The target is a cupin domain protein from Treponema phagedenis, possibly a single domain of it. Its site spans strands and loops, mixing hydrophobic side chains with charged and polar ones.

Target sequence: MVITKSEMTTRVQNELKGGKGEVRIIDYFKNDLVPNCKLFSEMTIPAGGSIGEHTHLNETEVYVIRSGSAIVTDSGKDLPAAAGDIVVTGHNQSHSIRNAGDTPLIITAVIVTE

The starting binder is an antibody Fv: VH: QVQLQESGAEVMKPGASVKISCKATGYTFTNYDMEWMKQRPGGGLEYIGEIDPGNGKSYYNEKFKGKATFTADTSSNTAYMQLSSLTSEDSAVYYCARDDYFDFYWGQGTTLTVSS VL: DIELTQSPATLSVTPGDSVSLSCRASQSVFKNLHWYQQKSHEPPRLLIKYATQLDSGIPSRFSGSGSGTDFTLSINSVETEDFGMYFCGQDFSGLRTFGGGTKLEIK

Computed backbone of the complex, before any changes:
């Protein structure tokens, strides 16, 4: 199966998870297509923007940094992440991500349930 | 618009079981988790757990394991919670709620009265 | 479990008064603290999400502030339809918890 770009849903979330700015989201598919995959989306975080600190219960969230630069807060520790890096936040841990640069931060976000 | 319609009030005897329904309209049922909450007289709210209708998997608050069982029927867009071995401690209002990464909506509540 | 402590338990006020309701978390929930209004025989109604964000259709006399462990819901010039119960709830931990509520009643 090929899902074309024109079939994907685009939306916008302000202050996602209590963060800053307007996050643009492209949902690649609905959660019923791939078992145990709750989220598979591209997210664009503007300069000065962020996704707020939040927790995952019985699931793992992965960010793939597509372009730009980020500071990830993972269980209270700030870590830099650059294009090509992968951020993994495990079961019952908290994280946030903010754009550390002056260009858009583009990530792919995936949530896999247990 | 998102609507969650719960089944009507129930009066049950101790030791019985009850099944509360929550019919979802206005969105794709399998795309969002369904949560369940209990509100006892006096206002206290407790999270019971949740079901992913897309894959049928459930998570239960440890306090409610063995008391509550969740199911979902994707053909009728309806989530169910069964409460077993009822006692007077189960008398409460029970809410379903739609949970997703972005938004949260409540059903109107189902009042359960367990009395002898 | 993250325990939420609301105070006071009851506020008796006259329409037109301004009030503040407190919610304290036993550990940091960052901004994952939400405020709900509940009138008799109705489900909770979301007022404020993520500590400060007014939900759609909620009057601007409601506002929220705080982060971490200390949160405040403020009502500027209480109206007669505002009387009822107010709850805070958190979804930062995997186990949602709620405060015991504050009853706002006519003096």
């Amino acid at each position: 199966m090929v899902i074309t770009k024109s079939e994907m849903t685009t939306r916008v979330q302000n202050e996602l998870k209590g963060g800053k700015g307007e996050v643009r989201i492209i949902d690649y598919f609905k959660n019923d297509l791939v078992p145990n995959c709750k989220l598979f989306s591209e997210m664009t975080i503007p300069a000065g923007g962020s996704i707020g600190e939040h927790t995952h219960l019985n699931e793992t969230e992965v960010y793939v940094i597509r372009s730009g630069s980020a500071i990830v807060t993972d269980s209270g520790k700030d870590l830099p992440a650059a294009a090509g890096d992968i951020v993994v936040t495990g079961h019952n841990q908290s994280h946030s991500i903010r754009n550390a640069g002056d260009t858009p931060l583009i990530i792919t976000a995936v949530i896999v349930t247990e | 618009q998102v609507q969650l319609q719960e089944s009507g009030a129930e009066v049950m005897k101790p030791g019985a079981s009850v099944k509360i329904s929550c019919k979802a309209t206005g969105y794709t049922f399998t795309n969002y988790d369904m949560e369940w909450m209990k509100q006892r007289p006096g206002g206290g709210l407790e999270y019971i757990g949740e079901i992913d209708p897309g894959n049928g998997k459930s998570y239960y608050n440890e306090k409610f394991k063995g008391k509550a069982t969740f199911t979902a029927d994707t053909s009728s867009n309806t989530a169910y919670m069964q409460l077993s071995s009822l006692t007077s401690e189960d008398s409460a209002v029970y809410y379903c709620a739609r949970d997703d990464y972005f938004d949260f909506y409540w059903g109107q509540g189902t009042t359960l009265t367990v009395s002898s | 479990d993250i325990e939420l402590t609301q105070s006071p338990a009851t506020l008796s006020v006259t329409p037109g008064d301004s009030v503040s309701l407190s919610c304290r978390a036993s550990q940091s929930v960052f901004k994952n603290l939400h405020w709900y209004q509940q009138k008799s025989h109705e489900p909770p109604r979301l007022l404020i999400k993520y500590a400060t964000q007014l939900d759609s259709g909620i009057p601007s006399r409601f506002s929220g502030s705080g982060s971490g462990t200390d949160f405040t819901l403020s009502i500027n010039s209480v109206e007669t339809e505002d009387f009822g119960m107010y709850f805070c709830g958190q979804d930062f931990s995997g186990l949602r918890t709620f405060g015991g509520g504050t009853k706002l009643e006519i003096k």

Numbering is sequential along each chain. Binder residues are marked VH or VL, and unmarked residues are the target's. All structures and binding outcomes are computed rather than measured. Each mutant is built on and compared with the best design so far, the incumbent.

## Mutant 1

This mutant has arginine in place of VH Asn31, which contacts target Lys30 and Asn31, and glutamine in place of VH Tyr59, which grazes Asn58. Does predicted binding drop?

Result: No, it holds about steady, and the incumbent stays. VH Gln59 hydrogen-bonds to Asn58, while VH Arg31 only brushes target Asn31, so gain and loss may cancel.

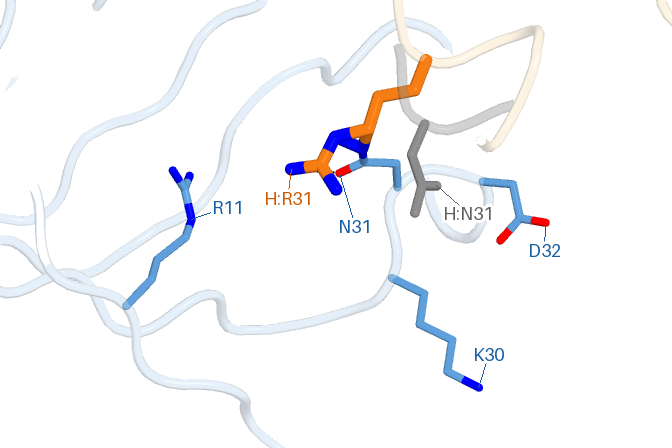
Arginine (orange) in place of VH Asn31 (gray), with target Lys30, Asn31 and Asp32 (blue). Only one of the repeated predictions is pictured each time, with dashes for its possible hydrogen bonds; the text goes by what most predictions agree on, which may be fewer bonds.

## Mutant 2

Tryptophan goes in place of VH Tyr59, near Asn58; asparagine in place of VL Phe30, which rests on Glu53; and glycine in place of VL Asn32, which hydrogen-bonds to Glu53's backbone. Is predicted binding preserved?

Result: No, it is reduced, and the pose is uncertain. Weakening the hold on Glu53 may contribute.

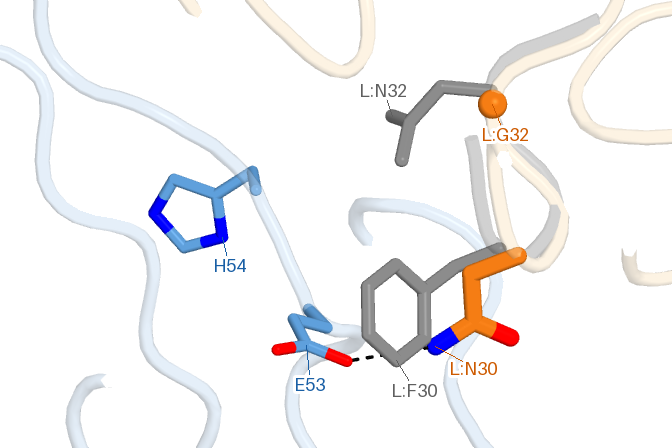
Asparagine and glycine in place of VL Phe30 and VL Asn32, with target Glu53 and His54.

## Mutant 3

VH Tyr101 lies against Leu16, Lys17 and Ile111 and hydrogen-bonds to His54. With glutamine in its place, aspartate in place of VH Asn31 and lysine in place of VH Tyr59, is predicted binding tightened or loosened?

Result: Greatly loosened, by the look of it, with no reliable pose. Glutamine probably cannot match the ring's packing, and the aspartate may repel target Asp32.

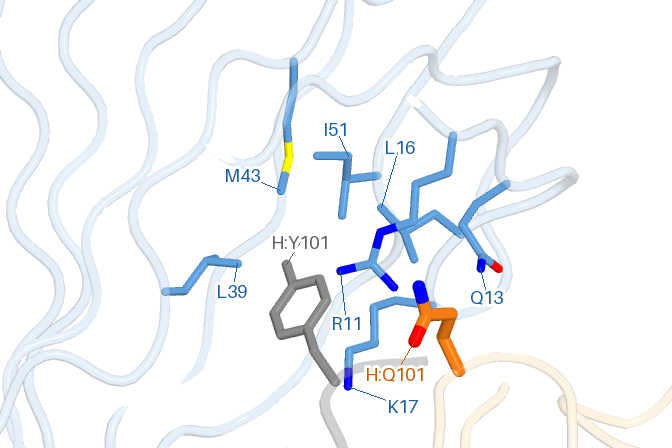
Glutamine in place of VH Tyr101, laid onto the earlier pose, with target Leu16, Lys17 and Met43.

## Mutant 4

VL Phe92 sits against His54 and Ser94. What is the predicted outcome of glutamine in its place, plus glutamate in place of VL Phe30, on Glu53?

Result: A large reduction, with no dependable placement. Aromatic packing is given up, and the glutamate may repel Glu53.

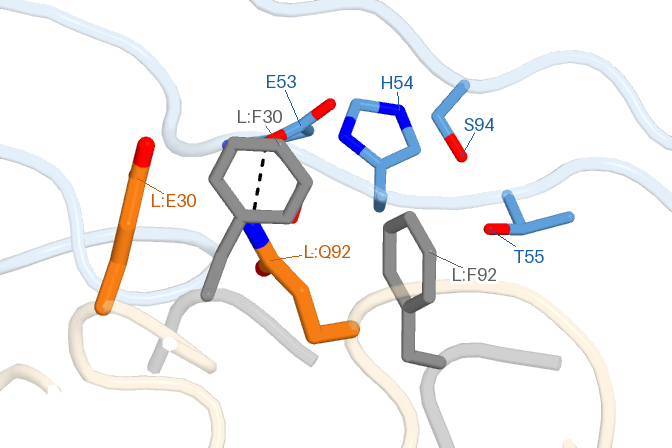
Glutamine and glutamate in place of VL Phe92 and VL Phe30, with target Glu53, His54 and Ser94.

## Mutant 5

Judge serine in place of VH Asp33, which salt-bridges Lys38, with histidine in place of VH Tyr101, against Leu16 and Ile111. Does predicted binding drop?

Result: Yes, it drops, and the pose is unresolved. Serine cannot form a salt bridge, and the smaller, more polar histidine may suit hydrophobic neighbours less well.

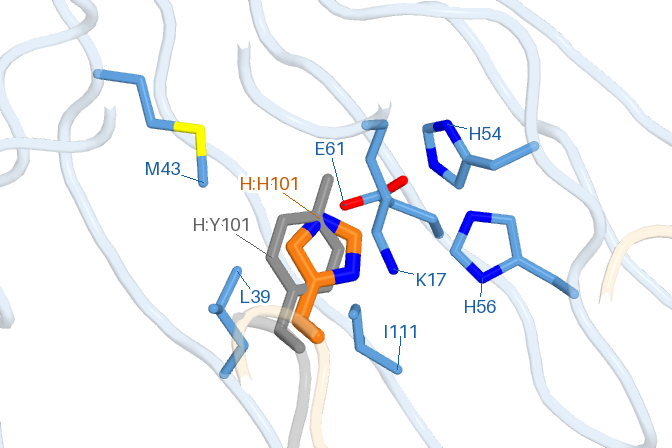
Histidine in place of VH Tyr101, with target Lys17, His54 and Ile111.

## Mutant 6

Phenylalanine goes in place of VH Tyr59, near Asn58, and valine in place of VH Tyr101, which reaches Ile111 and His54. Is predicted binding preserved?

Result: No, it is sharply reduced, without a trustworthy pose. Valine is hydrophobic but short, suggesting that reach matters too.

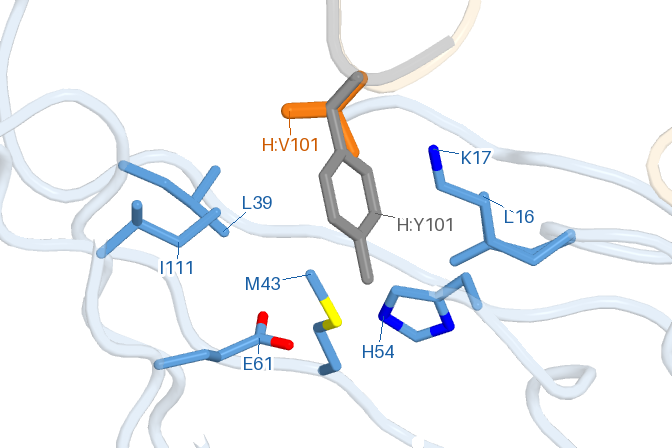
Valine in place of VH Tyr101, with target Leu16, His54 and Ile111.

## Mutant 7

Serine goes in place of VH Thr28, which grazes Lys30; arginine in place of VH Asn31, against target Lys30 and Asn31; and tyrosine in place of VH Asp33, the partner of Lys38. Is predicted binding tightened or loosened?

Result: Tightened, apparently, and this becomes the incumbent. VH Ser28 hydrogen-bonds to Asp32, and VH Arg31 to Lys30's backbone. VH Tyr33 lies against Lys38 and bonds to Glu59, while VH Asp52 takes over the salt bridge and bonds to Thr113. The ring may add packing without leaving Lys38 unpaired, though no edit is isolated.

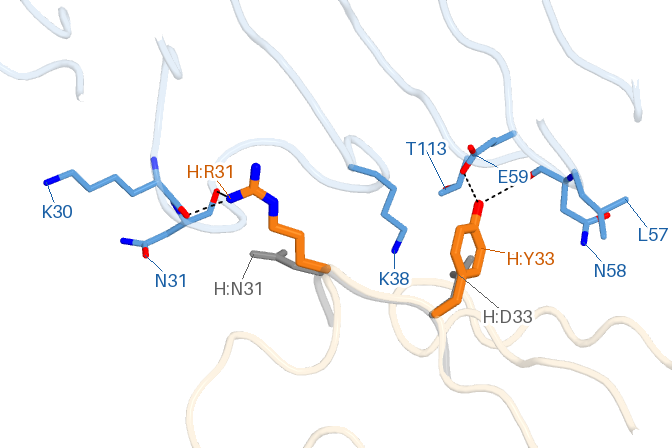
Arginine and tyrosine in place of VH Asn31 and VH Asp33, the old binder laid onto the new pose, with target Lys30, Lys38 and Glu59.

## Mutant 8

VH Tyr59 now leans on Asn58, and VL Phe92 on Glu53, His54 and Ser94. What is the predicted outcome of phenylalanine and histidine, respectively, in their places?

Result: A large reduction, with an unsettled pose. Added polarity at VL 92 or the missing tyrosine hydroxyl could be responsible.

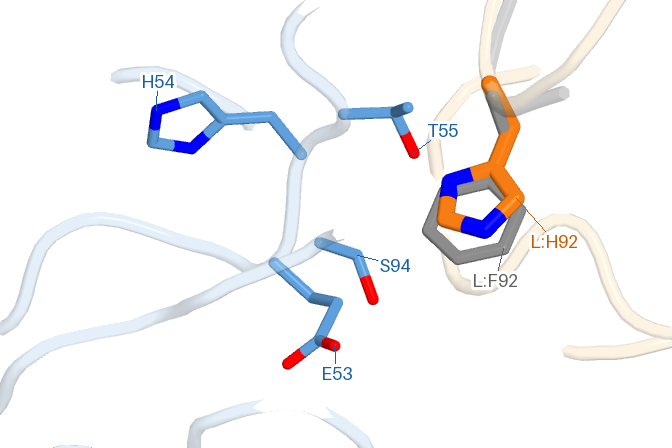
Histidine in place of VL Phe92, with target Glu53, His54 and Ser94.

## Mutant 9

Judge histidine in place of VL Phe92 again, now with threonine in place of VL Gly94, which skims Leu57. Does predicted binding drop?

Result: Yes, steeply, and no clear pose emerges. Histidine is the suspect shared with the previous mutant, though threonine could also strain the loop.

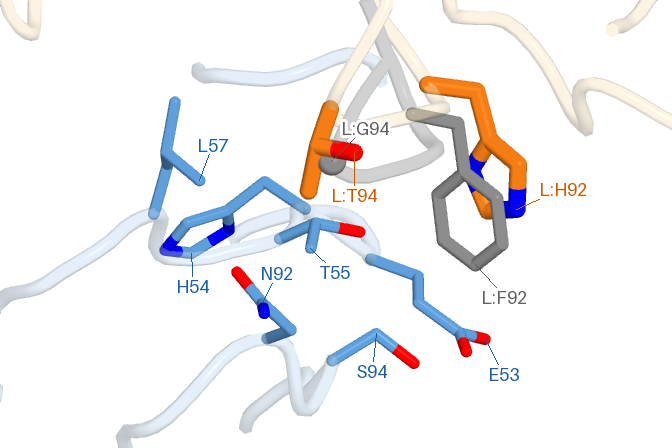
Histidine and threonine in place of VL Phe92 and VL Gly94, with target His54, Leu57 and Asn92.

## Mutant 10

Lysine goes in place of VH Arg31, bonded to Lys30's backbone; glutamate in place of VH Asp52, paired with Lys38 and Thr113; and leucine in place of VL Phe30, on Glu53. Is predicted binding preserved?

Result: No, it is much reduced, and the placement is doubtful. Charges are unchanged, so side-chain shape and hydrogen-bond geometry probably matter.

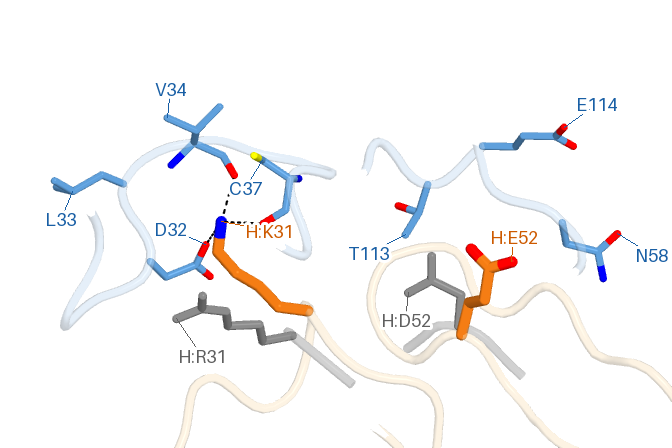
Lysine and glutamate in place of VH Arg31 and VH Asp52, with target Asp32, Thr113 and Glu114.

## Mutant 11

With asparagine in place of VH Asp52, which salt-bridges Lys38, and leucine in place of VL Phe92, against Glu53, His54 and Ser94, is predicted binding tightened or loosened?

Result: Greatly tightened, it seems, making this the incumbent. VH Asn52 gives up the salt bridge but hydrogen-bonds to Asn36 and Thr113, and VH Arg31 reaches Lys38's backbone. VL Leu92 keeps the packing against Glu53 and His54 and the backbone bond to Thr55. An amide both donates and accepts hydrogen bonds, which may suit this spot, but either edit could drive the gain.

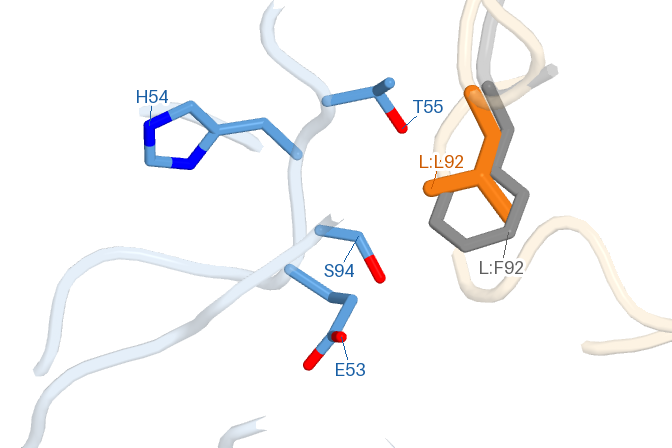
Leucine in place of VL Phe92, with target Glu53, His54 and Thr55.

## Mutant 12

Threonine goes in place of VH Asp100, which brushes Lys38, and glutamate in place of VL Tyr50, which covers Lys17 and Gly18 and hydrogen-bonds to Lys17. What is the predicted outcome?

Result: A large reduction. VH Thr100 still brushes Lys38, but VL Glu50 keeps only the packing against Lys17. A flat ring probably fits this loop better than a complementary charge, though removing the VH aspartate may also cost.

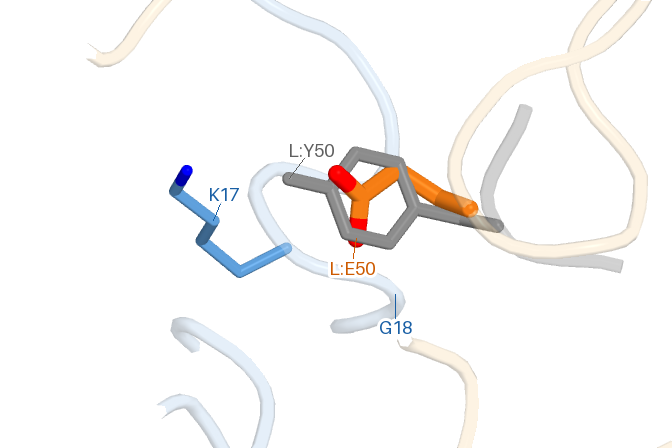
Glutamate in place of VL Tyr50, with target Lys17 and Gly18.

## Mutant 13

Judge asparagine in place of VH Arg31, which bonds to the target backbone at Phe29, Lys30, Asn31 and Lys38, with aspartate in place of VH Asn52, bonded to Asn36 and Thr113. Does predicted binding drop?

Result: Yes, heavily, leaving the pose uncertain. Asparagine is probably too short for arginine's network, and aspartate lacks the amide's donor.

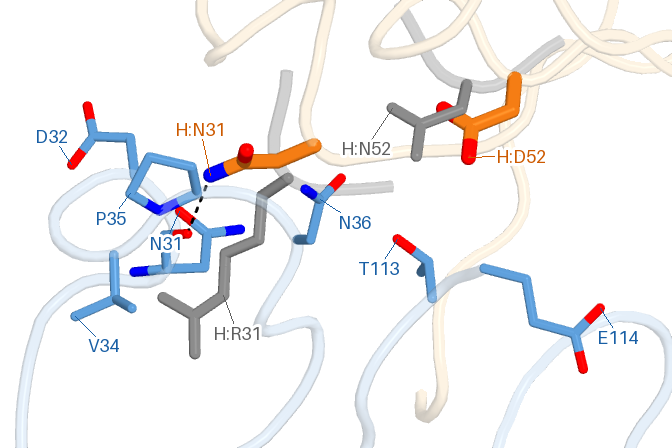
Asparagine and aspartate in place of VH Arg31 and VH Asn52, with target Asn31, Asn36 and Thr113.

## Mutant 14

Aspartate goes in place of VH Thr30, which hydrogen-bonds to Asp32, and asparagine in place of VH Asp99, which grazes Lys38. Is predicted binding preserved?

Result: No, it is greatly reduced, with no reliable arrangement. Repulsion from target Asp32 is a plausible cause.

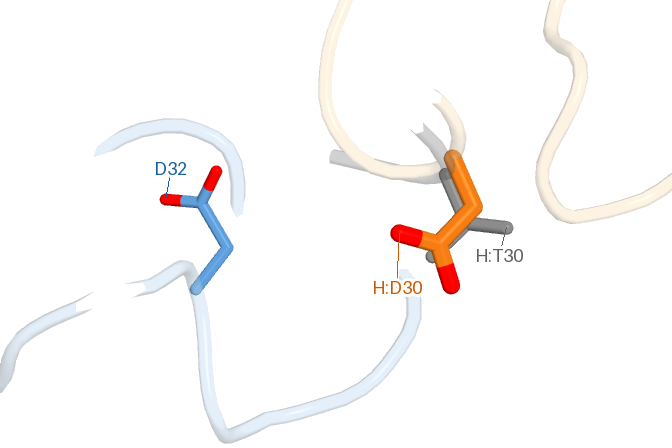
Aspartate in place of VH Thr30, with target Asp32.

## Mutant 15

VH Tyr33 now rests on Asn58 and Thr113 and bonds to the backbones of Asn58 and Glu114. Aspartate goes in its place and in place of VL Asn32, bonded to Glu53, with methionine in place of VL Leu95, near Leu57. Is predicted binding tightened or loosened?

Result: Much loosened, by the look of it, and the pose is unclear. The new carboxylates may be repelled by Glu114 and Glu53.

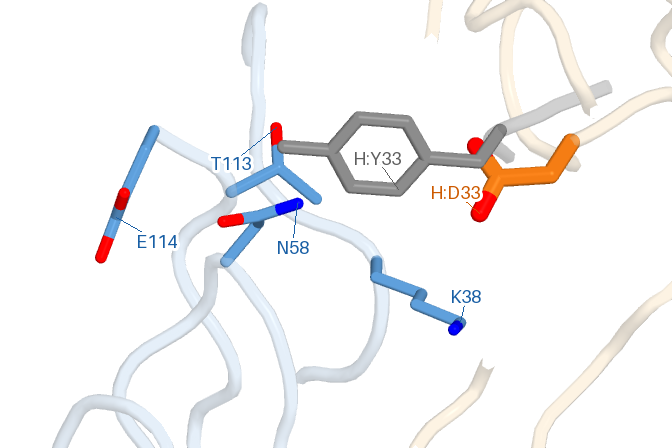
Aspartate in place of VH Tyr33, with target Asn58, Thr113 and Glu114.

## Mutant 16

What is the predicted outcome of aspartate in place of VH Ser28, which contacts target Asn31 and Asp32, plus phenylalanine in place of VL Leu92, against Glu53 and His54?

Result: A reduction. VL Phe92 regains contact with Ser94, but VH Asp28 sits close to the like charge of Asp32. Repulsion is a likely contributor, though the ring may share the blame.

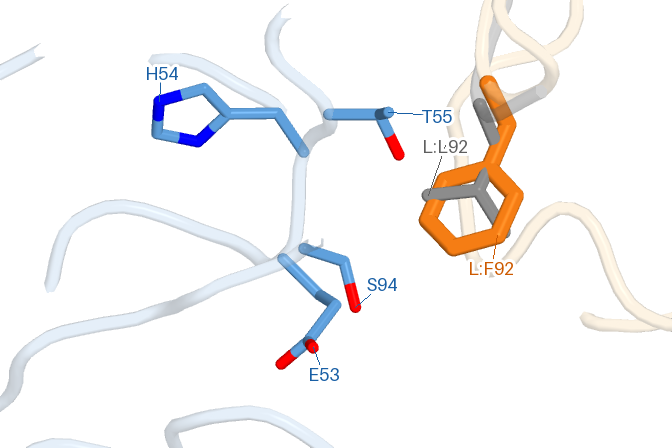
Phenylalanine in place of VL Leu92, with target Glu53, His54 and Ser94.

## Mutant 17

Judge tyrosine in place of VH Phe104, which has no consistent target contact, with histidine in place of VL Phe30, on Glu53. Does predicted binding drop?

Result: No, it climbs, and both edits are kept. VL His30 retains the packing and adds a hydrogen bond to Glu53, a plausible source of the gain. VH Tyr104 makes no lasting contact either, but could act indirectly.

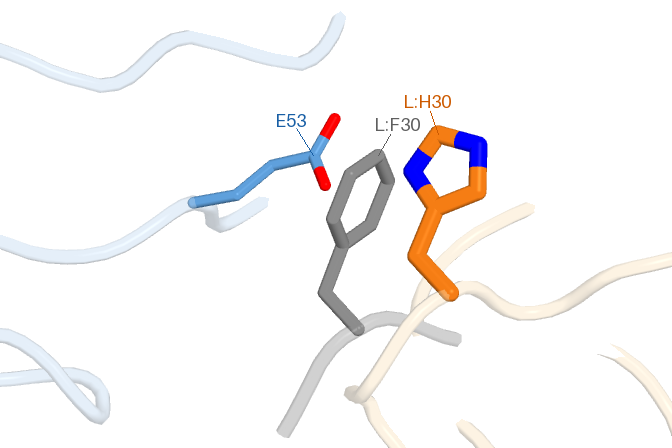
Histidine in place of VL Phe30, with target Glu53.

## What the predictions favor

Mutant 17 is the best overall and is predicted to bind far better than the start. It carries VH Ser28, Arg31, Tyr33, Asn52 and Tyr104, with VL His30 and Leu92.

Its sequence: VH: QVQLQESGAEVMKPGASVKISCKATGYSFTRYYMEWMKQRPGGGLEYIGEINPGNGKSYYNEKFKGKATFTADTSSNTAYMQLSSLTSEDSAVYYCARDDYFDYYWGQGTTLTVSS VL: DIELTQSPATLSVTPGDSVSLSCRASQSVHKNLHWYQQKSHEPPRLLIKYATQLDSGIPSRFSGSGSGTDFTLSINSVETEDFGMYFCGQDLSGLRTFGGGTKLEIK

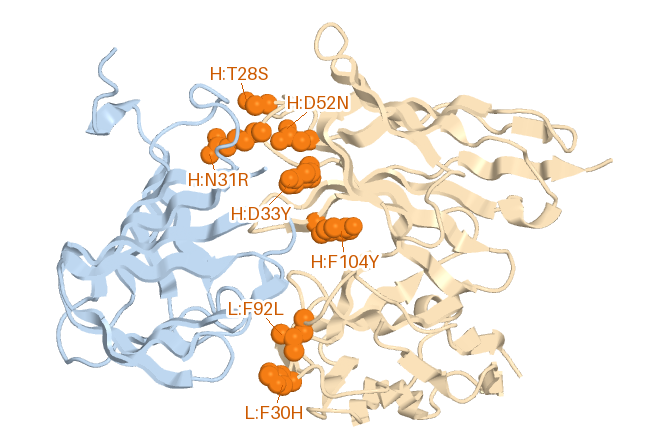
The final complex, with the target pale blue, the binder pale orange and the changed side chains as orange spheres.

Because edits always come in combination, single-position preferences are inferences. The predictions favor large aromatics on the hydrophobic patch: VH Tyr101 against Leu16, Leu39, Met43 and Ile111, beside the unedited VH Phe102 against Leu16 and Ile25. They also favor a ring at VL 50 over Lys17 and Gly18.

Around that core, they favor well-placed hydrogen bonds: arginine at VH 31 reaching the target backbone, tyrosine at VH 33 by Asn58, a neutral amide at VH 52, and small hydroxyl side chains at VH 28 and 30. Near Glu53, they favor a hydrogen-bonding ring at VL 30, asparagine at VL 32 and a nonpolar side chain such as leucine at VL 92.

They disfavor shrinking VH Tyr101, making VL 92 polar, and adding acidic side chains beside target Asp32, Glu53 or Glu114.